# Substitutions in a minibinder against a 2Fe-2S ferredoxin

The target was a 2Fe-2S ferredoxin from Flavobacteriaceae.

Target sequence: MIVNVIDLDNKIHALKYKRLEYPSLMELITNSYYSEIGECKGKGLCGTCIVEVIKGFEKQPISTQEKHTLKVHNATTKNRLACQIILDHKTNGAVFKEII

Starting binder sequence: GPEAEEALKNRMLEEARAAAAQGKTIFEVTLSKEEMEELGLGPGGPLRDPEARQAFRRRLRDLIYREQPMPIRIAINLETSRIIARFNPAYLQ

Predicted structure:
């Protein structure tokens, strides 16, 4: 299975994964290429792992903590915390963009 | 150079505190042509290489963290000579 991530320099990374191989999109990114994403260690608290959902991502439940963190950062409805995105068969072919 | 990076770190910390006072979690620093060249970000400079620029963002984050331990995400727009940063004001001391 593959997801595509566009980094802050607009380079496209095609990232291969197996179902539930990584705890989240954040760990897939940090194990695949250098990115400063993941400073909050996957807790959904700091908001420095925000990505934009470009396409191909089916809605997943959003915890109260993630909603609060996204609100603190004035995030849009297209934004998610990478540390809260679970990678499975439904995420195959999804496209995300690292955003500031 | 190290002096230019230290000056940028101090300016970024000032901007972070000003942004936090306004309830913001993002700020920008616009660099002059001279500042861009001093940092190596100008045309033909060493930080035009993406890997070198990524190492620079890491160093800058580490300089900031040493003085103010907080999560910070740093982007550099070479076309507009801007540094854009996202942080969480809850971590400011």
């Amino acid at each position: 299975m593959i997801v595509n991530v566009i980094d802050l320099d607009n380079k496209i990374h095609a990232l291969k994964y197996k179902r539930l191989e990584y705890p989240s999109l954040m760990e897939l990114i940090t194990n695949s290429y250098y990115s400063e994403i993941g400073e909050c260690k996957g807790k959904g608290l700091c908001g420095t792992c925000i990505v934009e959902v470009i396409k191909g991502f089916e809605k997943q439940p959003i915890s109260t903590q993630e909603k609060h963190t996204l609100k603190v950062h004035n995030a849009t409805t297209k934004n998610r915390l990478a540390c809260q995105i679970i990678l499975d068969h439904k995420t195959n072919g999804a496209v995300f963009k690292e955003i500031i | 150079g190290p002096e230019a990076e230290e000056a940028l770190k101090n300016r970024m910390l000032e901007e972070a505190r000003a942004a936090a006072a306004q309830g913001k979690t993002i700020f920008e620093v616009t660099l002059s042509k001279e500042e861009m060249e001093e940092l190596g970000l100008g045309p033909g400079g060493p930080l035009r290489d993406p890997e070198a620029r990524q190492a620079f963002r890491r160093r800058l984050r580490d300089l900031i963290y040493r003085e103010q331990p907080m999560p910070i995400r740093i982007a550099i727009n070479l076309e507009t000579s801007r540094i854009i940063a996202r942080f969480n004001p809850a971590y400011l001391q």

Nothing was measured in an assay; all structures and effects on binding were model predictions.

## R57M+N88D

R57M+N88D appeared beneficial to predicted binding and was carried forward. In binder helix 3, R57 had formed a salt bridge with target D9, whereas the uncharged methionine lay against target E36. In a binder loop, D88 stayed against target C46 but lacked the asparagine's hydrogen bonds to the backbone of target L45 and C46. Binder Q54 also lost its hydrogen bond to the backbone of target Y34. These changes did not readily explain the gain, and neither substitution was tested alone.

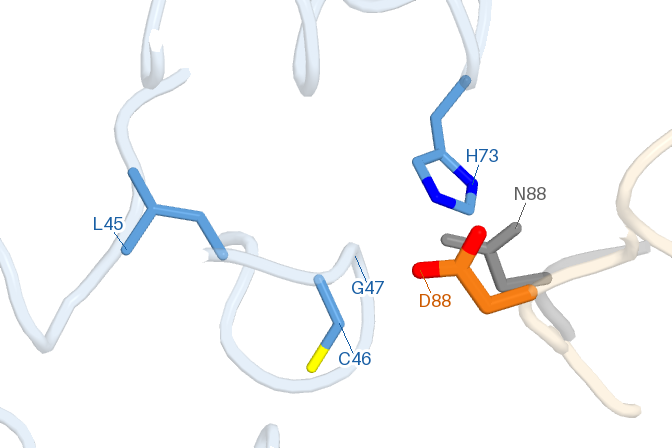
N88D, with the old side chain in gray, the new one in orange and target L45, C46, G47 and H73 in blue. Only one of the repeated predictions is pictured each time, with dashes for its possible hydrogen bonds; a bond that most other predictions lack is treated as absent in the text.

## A90P

For binding to the target, A90P was predicted to be beneficial, and it joined the best design so far. Neither residue at this loop position touched the target steadily. Elsewhere, binder Y65 gained contact with target K41, and binder P71 with target C40 and K43, while binder M57 and R73 left target E36. Proline restricts the backbone, so a stiffer loop may have adjusted how the binder sat.

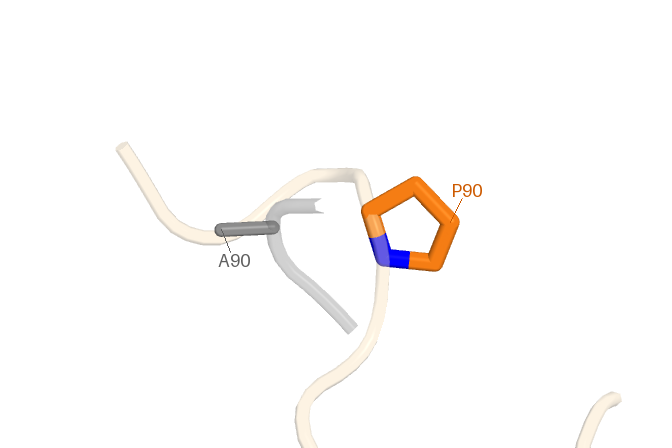
A90P, with no target residue near enough to draw.

## I74R+R86E

After I74R+R86E, the binder was expected to hold the target far more loosely than the best design so far, and it could not be placed reliably. I74, in binder strand 2, had only grazed target I100. R86, in strand 3, had rested against target G47, I50, H73 and I100, hydrogen bonding to H73 and I100. Glutamate reverses the charge and cannot donate such bonds, a plausible cause, although I74R may have contributed. Both were dropped.

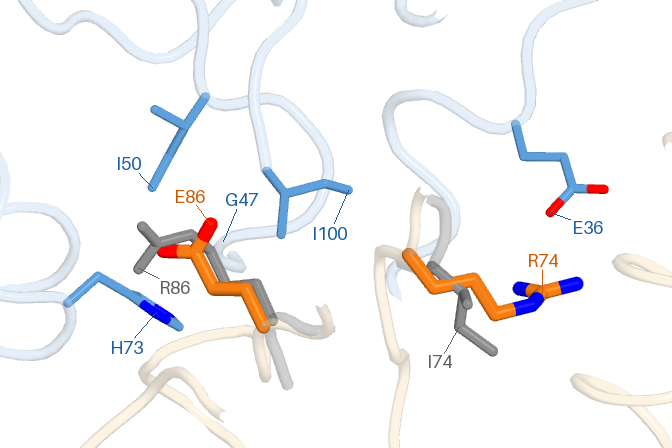
I74R+R86E laid onto the earlier pose, with target E36, G47, I50, H73 and I100.

## A75K

A75K appeared detrimental to modelled binding and was not kept. The alanine, in binder strand 2, had sat against target I100. Lysine retained that contact and reached target T48, hydrogen bonding to its backbone, but the binder adopted a different pose. The longer side chain perhaps did not fit the original arrangement.

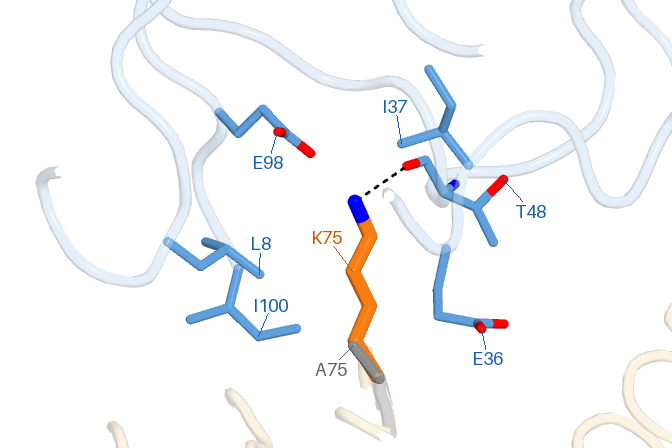
A75K near target T48, E98 and I100, with the old binder laid onto the new pose.

## G1S

For binding to the target, G1S was computed to be detrimental, so glycine stayed. The binder's first residue made no lasting target contact in either form. The mutant lost the contacts of binder Y65 with target K41 and of binder P71 with target C40 and K43, but nothing local explained why.

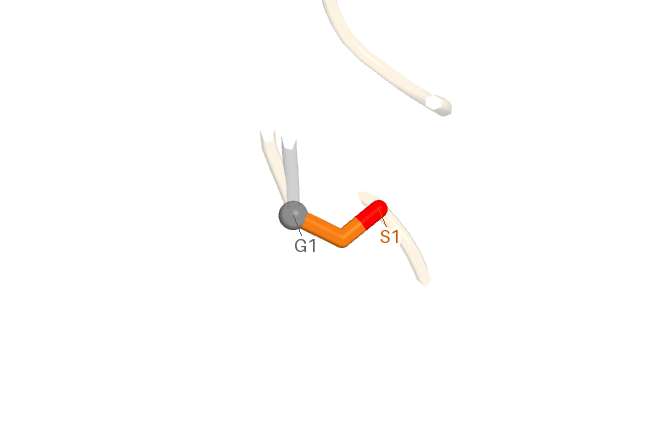
G1S, with the old binder laid onto the new pose and no target residue within drawing range.

## I74L

After I74L, the binder's predicted hold was looser than that of the best design so far, and the mutant was set aside. Leucine only brushed target L8 and I100, much as isoleucine had brushed I100. Binder Y65 again parted from target K41, and binder P71 from target C40 and K43, suggesting an indirect effect of the altered shape in strand 2.

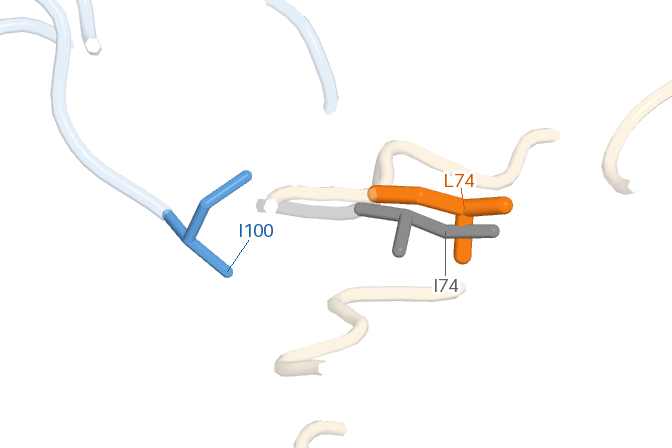
I74L beside target I100.

## I72V+R86K

I72V+R86K appeared strongly detrimental to predicted binding and was discarded. Binder position 72, in strand 2, remained in marginal contact with target T48. Binder K86 touched only target I100, losing the arginine's hydrogen bonds and its contacts with target G47, I50 and H73. Binder M57 and R73 regained target E36, but R73 lost target L8 and S35, and binder I26 lost target I100. Positive charge alone probably could not replace arginine's broad, hydrogen-donating guanidinium group, though R86K was not isolated.

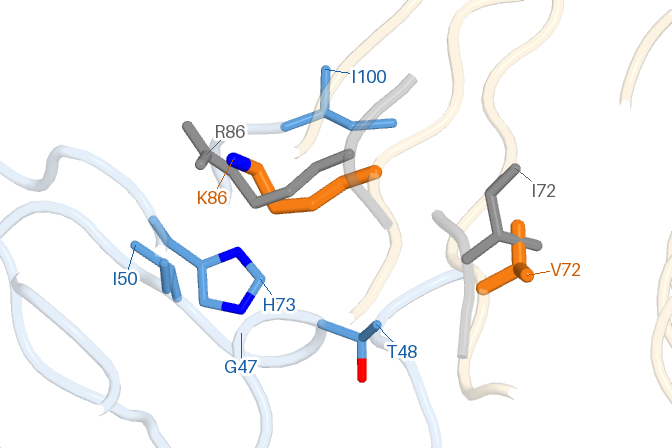
I72V+R86K with target G47, T48, I50, H73 and I100.

## R73W+D88A

For binding to the target, R73W+D88A was predicted to be highly detrimental; it gave no dependable pose and was rejected. R73, in binder strand 2, had lain against target L8, I37, T48 and I100, with a hydrogen bond to S35 and a salt bridge to E98. In the best design so far, binder D88 touched target C46 and hydrogen bonded to target H73 and the G47 backbone. Tryptophan offers no charge and alanine no polar side chain, so either could have done the damage.

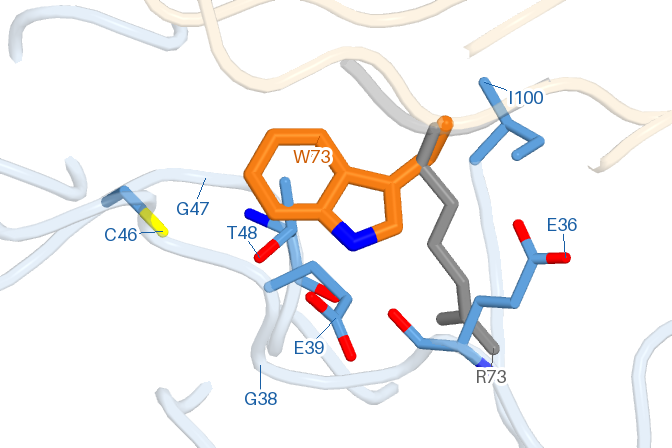
R73W laid onto the earlier pose, near target E36, T48 and I100.

## Q54F

After Q54F, the modelled binder held on far more loosely than the best design so far, and glutamine was retained. Q54, in binder helix 3, had leaned on target Y34. Phenylalanine instead met target G38 and E39 in a different pose. The bulky nonpolar ring may have been incompatible with the helix's earlier placement.

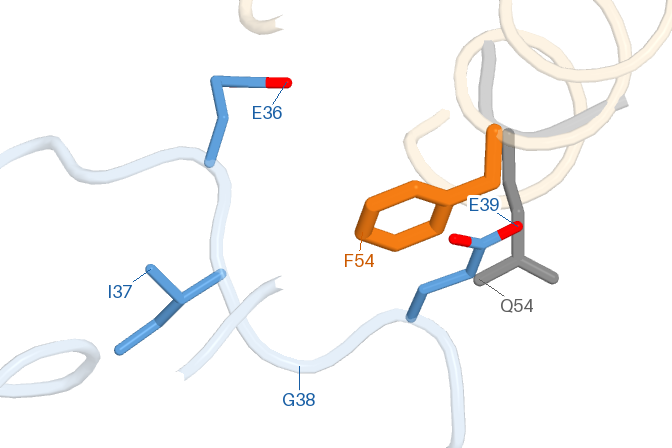
Q54F with target E36, I37, G38 and E39, the old binder laid onto the new pose.

## I74Y

I74Y appeared beneficial to computed binding and became part of the best design so far. Like isoleucine, tyrosine scarcely reached target I100, so direct contacts did not account for the gain. The aromatic ring may have supported binder strand 2 in a way that isoleucine and leucine did not.

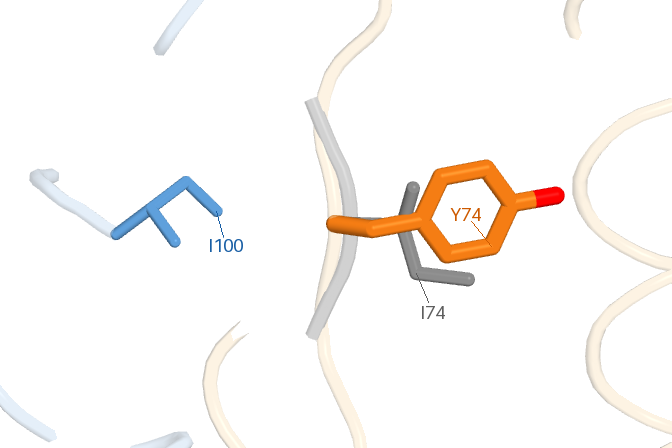
I74Y next to target I100.

## R58Q+A85R

For predicted binding, R58Q+A85R was severely detrimental, leaving no credible pose, and neither substitution was kept. R58, in binder helix 3, had rested on target Y34 and hydrogen bonded to it, while A85, in strand 3, had hardly touched target I100. The shorter glutamine might have lost hold of the tyrosine, or the new arginine might have crowded the strand; the pair could not distinguish these causes.

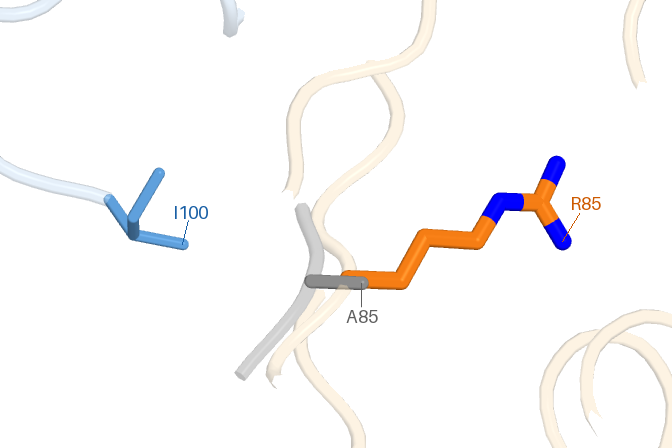
A85R laid onto the earlier pose, beside target I100.

## R61Y+P90K

After R61Y+P90K, the expected grip was much weaker than that of the best design so far, and the pair was dropped. R61, in binder helix 3, had formed salt bridges with target E36 and E39, despite the like charge of target K41 nearby. Tyrosine touched and hydrogen bonded to E39 only. Binder K90 skimmed target L45, and binder R58 lost its hydrogen bond to target Y34. Binder Y65 and P71 left target K41 and K43, respectively. Removing either the charge or the previously helpful proline could have mattered.

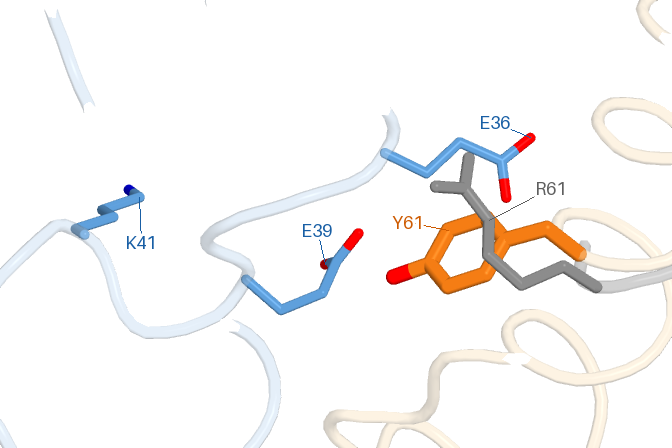
R61Y with target E36, E39 and K41.

## D88I

D88I appeared very detrimental to modelled binding, so aspartate stayed. Isoleucine still touched target C46, but lost the contact with target K43 and the hydrogen bonds to target H73 and the G47 backbone. Binder P71 also came away from target K43 and C46. This loop position seemed to need a hydrogen bond acceptor, which a hydrocarbon side chain cannot supply.

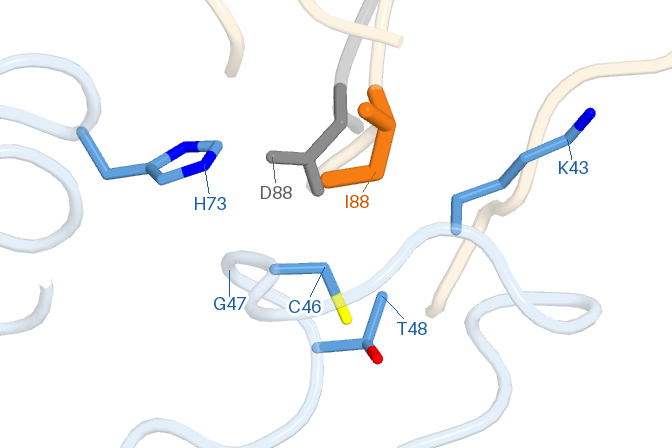
D88I with target K43, C46, G47, T48 and H73.

## T25D

For binding to the target, T25D was computed to be strongly detrimental, and the mutant, which had no trustworthy pose, was discarded. T25, in a binder loop, had nestled against target H73 and hydrogen bonded to it. Aspartate lacks threonine's hydroxyl and methyl groups, and its charge may have been poorly tolerated at a histidine already engaged by binder D88.

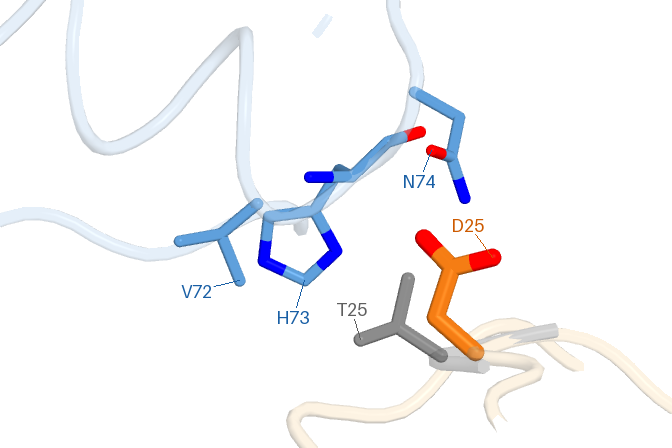
T25D with target V72, H73 and N74.

## R73Q

After R73Q, the binder was predicted to hold on far more loosely than the best design so far, with no convincing placement, so arginine remained. Binder R73 had spanned target L8, E36, I37, T48 and I100 while hydrogen bonding to S35 and pairing with E98. Glutamine, shorter and neutral, probably could supply neither that reach nor the charge pairing. This mutant isolated the importance of R73, which R73W+D88A had left open.

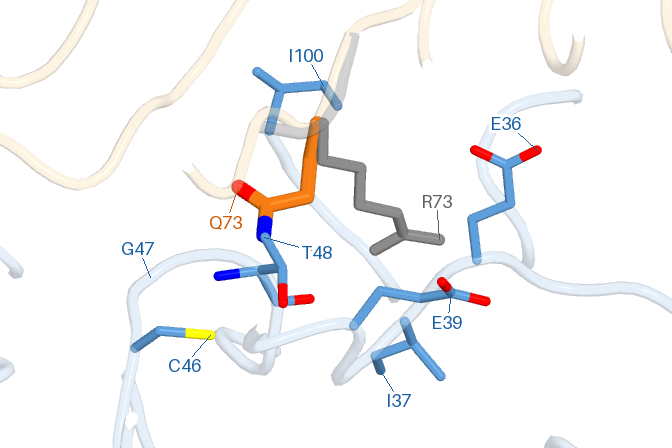
R73Q laid onto the earlier pose, near target E36, I37, T48 and I100.

## P71R+D88S

P71R+D88S appeared highly detrimental to predicted binding and was not adopted. P71, in a binder loop, had fitted against target C40, K43 and C46; arginine traded these for a salt bridge with target E39. Binder S88 kept target C46 and the G47 backbone hydrogen bond but lost target K43 and H73. Binder R73 exchanged its hydrogen bond to target S35 for one to the I99 backbone, and binder R61 and Y65 were no longer close to target K41. The new salt bridge apparently could not offset the losses, whichever substitution caused them.

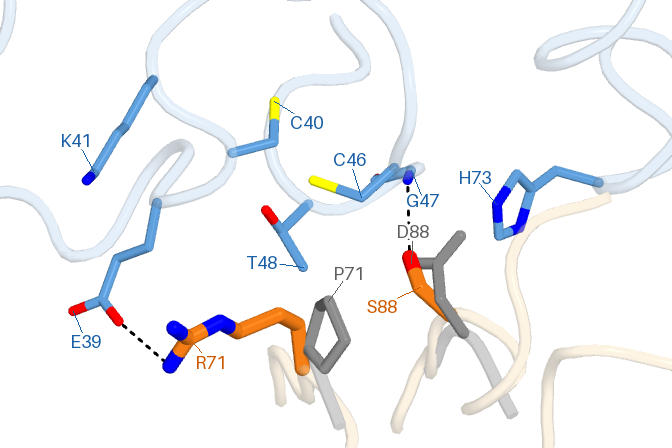
P71R+D88S near target E39, C40, C46, G47 and H73.

## Q93D

For binding to the target, Q93D was predicted to be roughly neutral, and the best design so far was left unchanged. The binder's last residue lost a backbone hydrogen bond to target H68 and made no other persistent contact, while binder D88 left target K43. Those contacts therefore seemed dispensable.

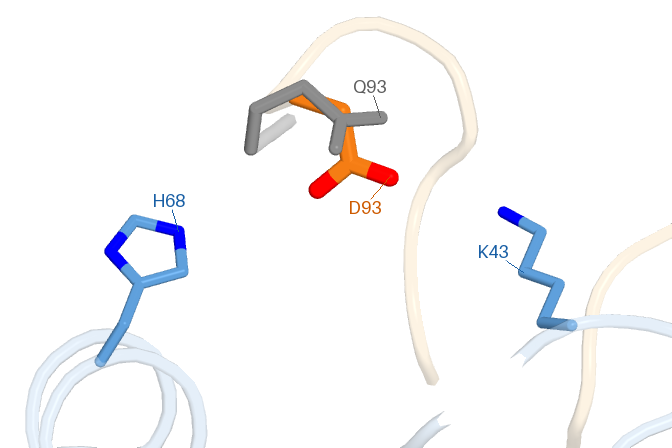
Q93D with target K43 and H68.

## R61G

After R61G, the computed hold was far looser than that of the best design so far; no reliable pose emerged, and the mutant was rejected. Glycine removed the side chain that had paired with target E36 and E39. Together with R61Y+P90K, this suggested a need for positive charge here, although glycine could also have destabilized binder helix 3.

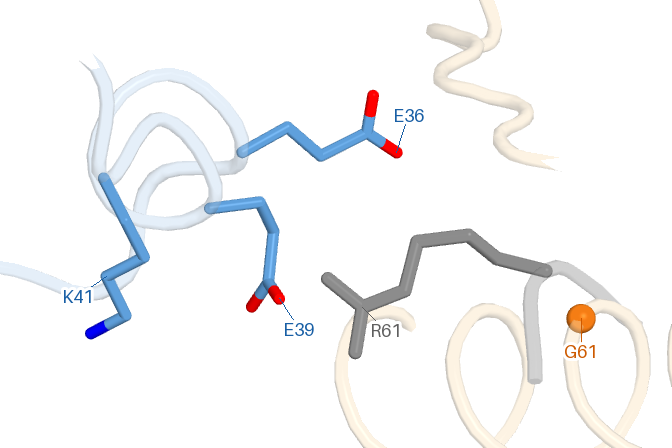
R61G with target E36, E39 and K41.

## R57M+I74Y+N88D+A90P

The best design overall carried R57M+I74Y+N88D+A90P. It was predicted to bind far better than the starting binder, with a confidently modelled interface.

Final binder sequence: GPEAEEALKNRMLEEARAAAAQGKTIFEVTLSKEEMEELGLGPGGPLRDPEARQAFMRRLRDLIYREQPMPIRYAINLETSRIIARFDPPYLQ

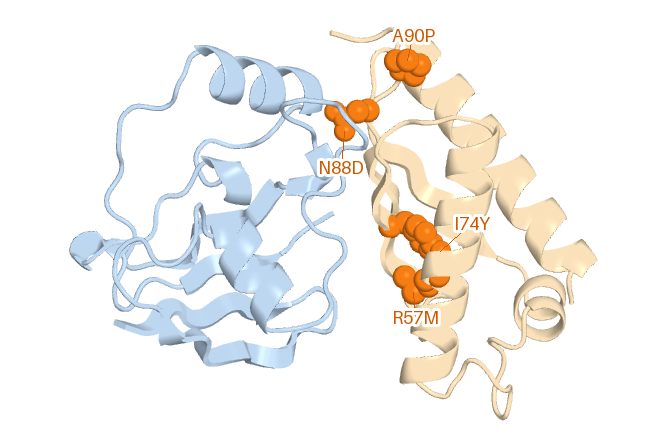
The final complex, with the target pale blue, the binder pale orange and side chains that differ from the start as orange spheres.

The predictions favored an interface carried by binder arginines: R73 stretched across the target's L8, I37 and I100 and paired with E98, R61 facing the acidic target E36 and E39, and R86 hydrogen bonded to target H73 and I100. The evidence for R86 came only from paired substitutions. Around target H73 they favored compact polar binder residues, threonine at 25 and aspartate at 88. Binder Q54 and R58 covered target Y34, and binder Y65 and P71 lay along the target loop from C40 to C46, though R58 and P71 were changed only in pairs and Y65 never.

They also favored a small side chain at binder position 75, along with tyrosine at 74 and proline at 90, which helped with little direct contact. They argued against replacing the key arginines, even with lysine at 86, and against placing an acid at binder position 25, a hydrophobic residue at 88 or extra bulk at 54 or 75.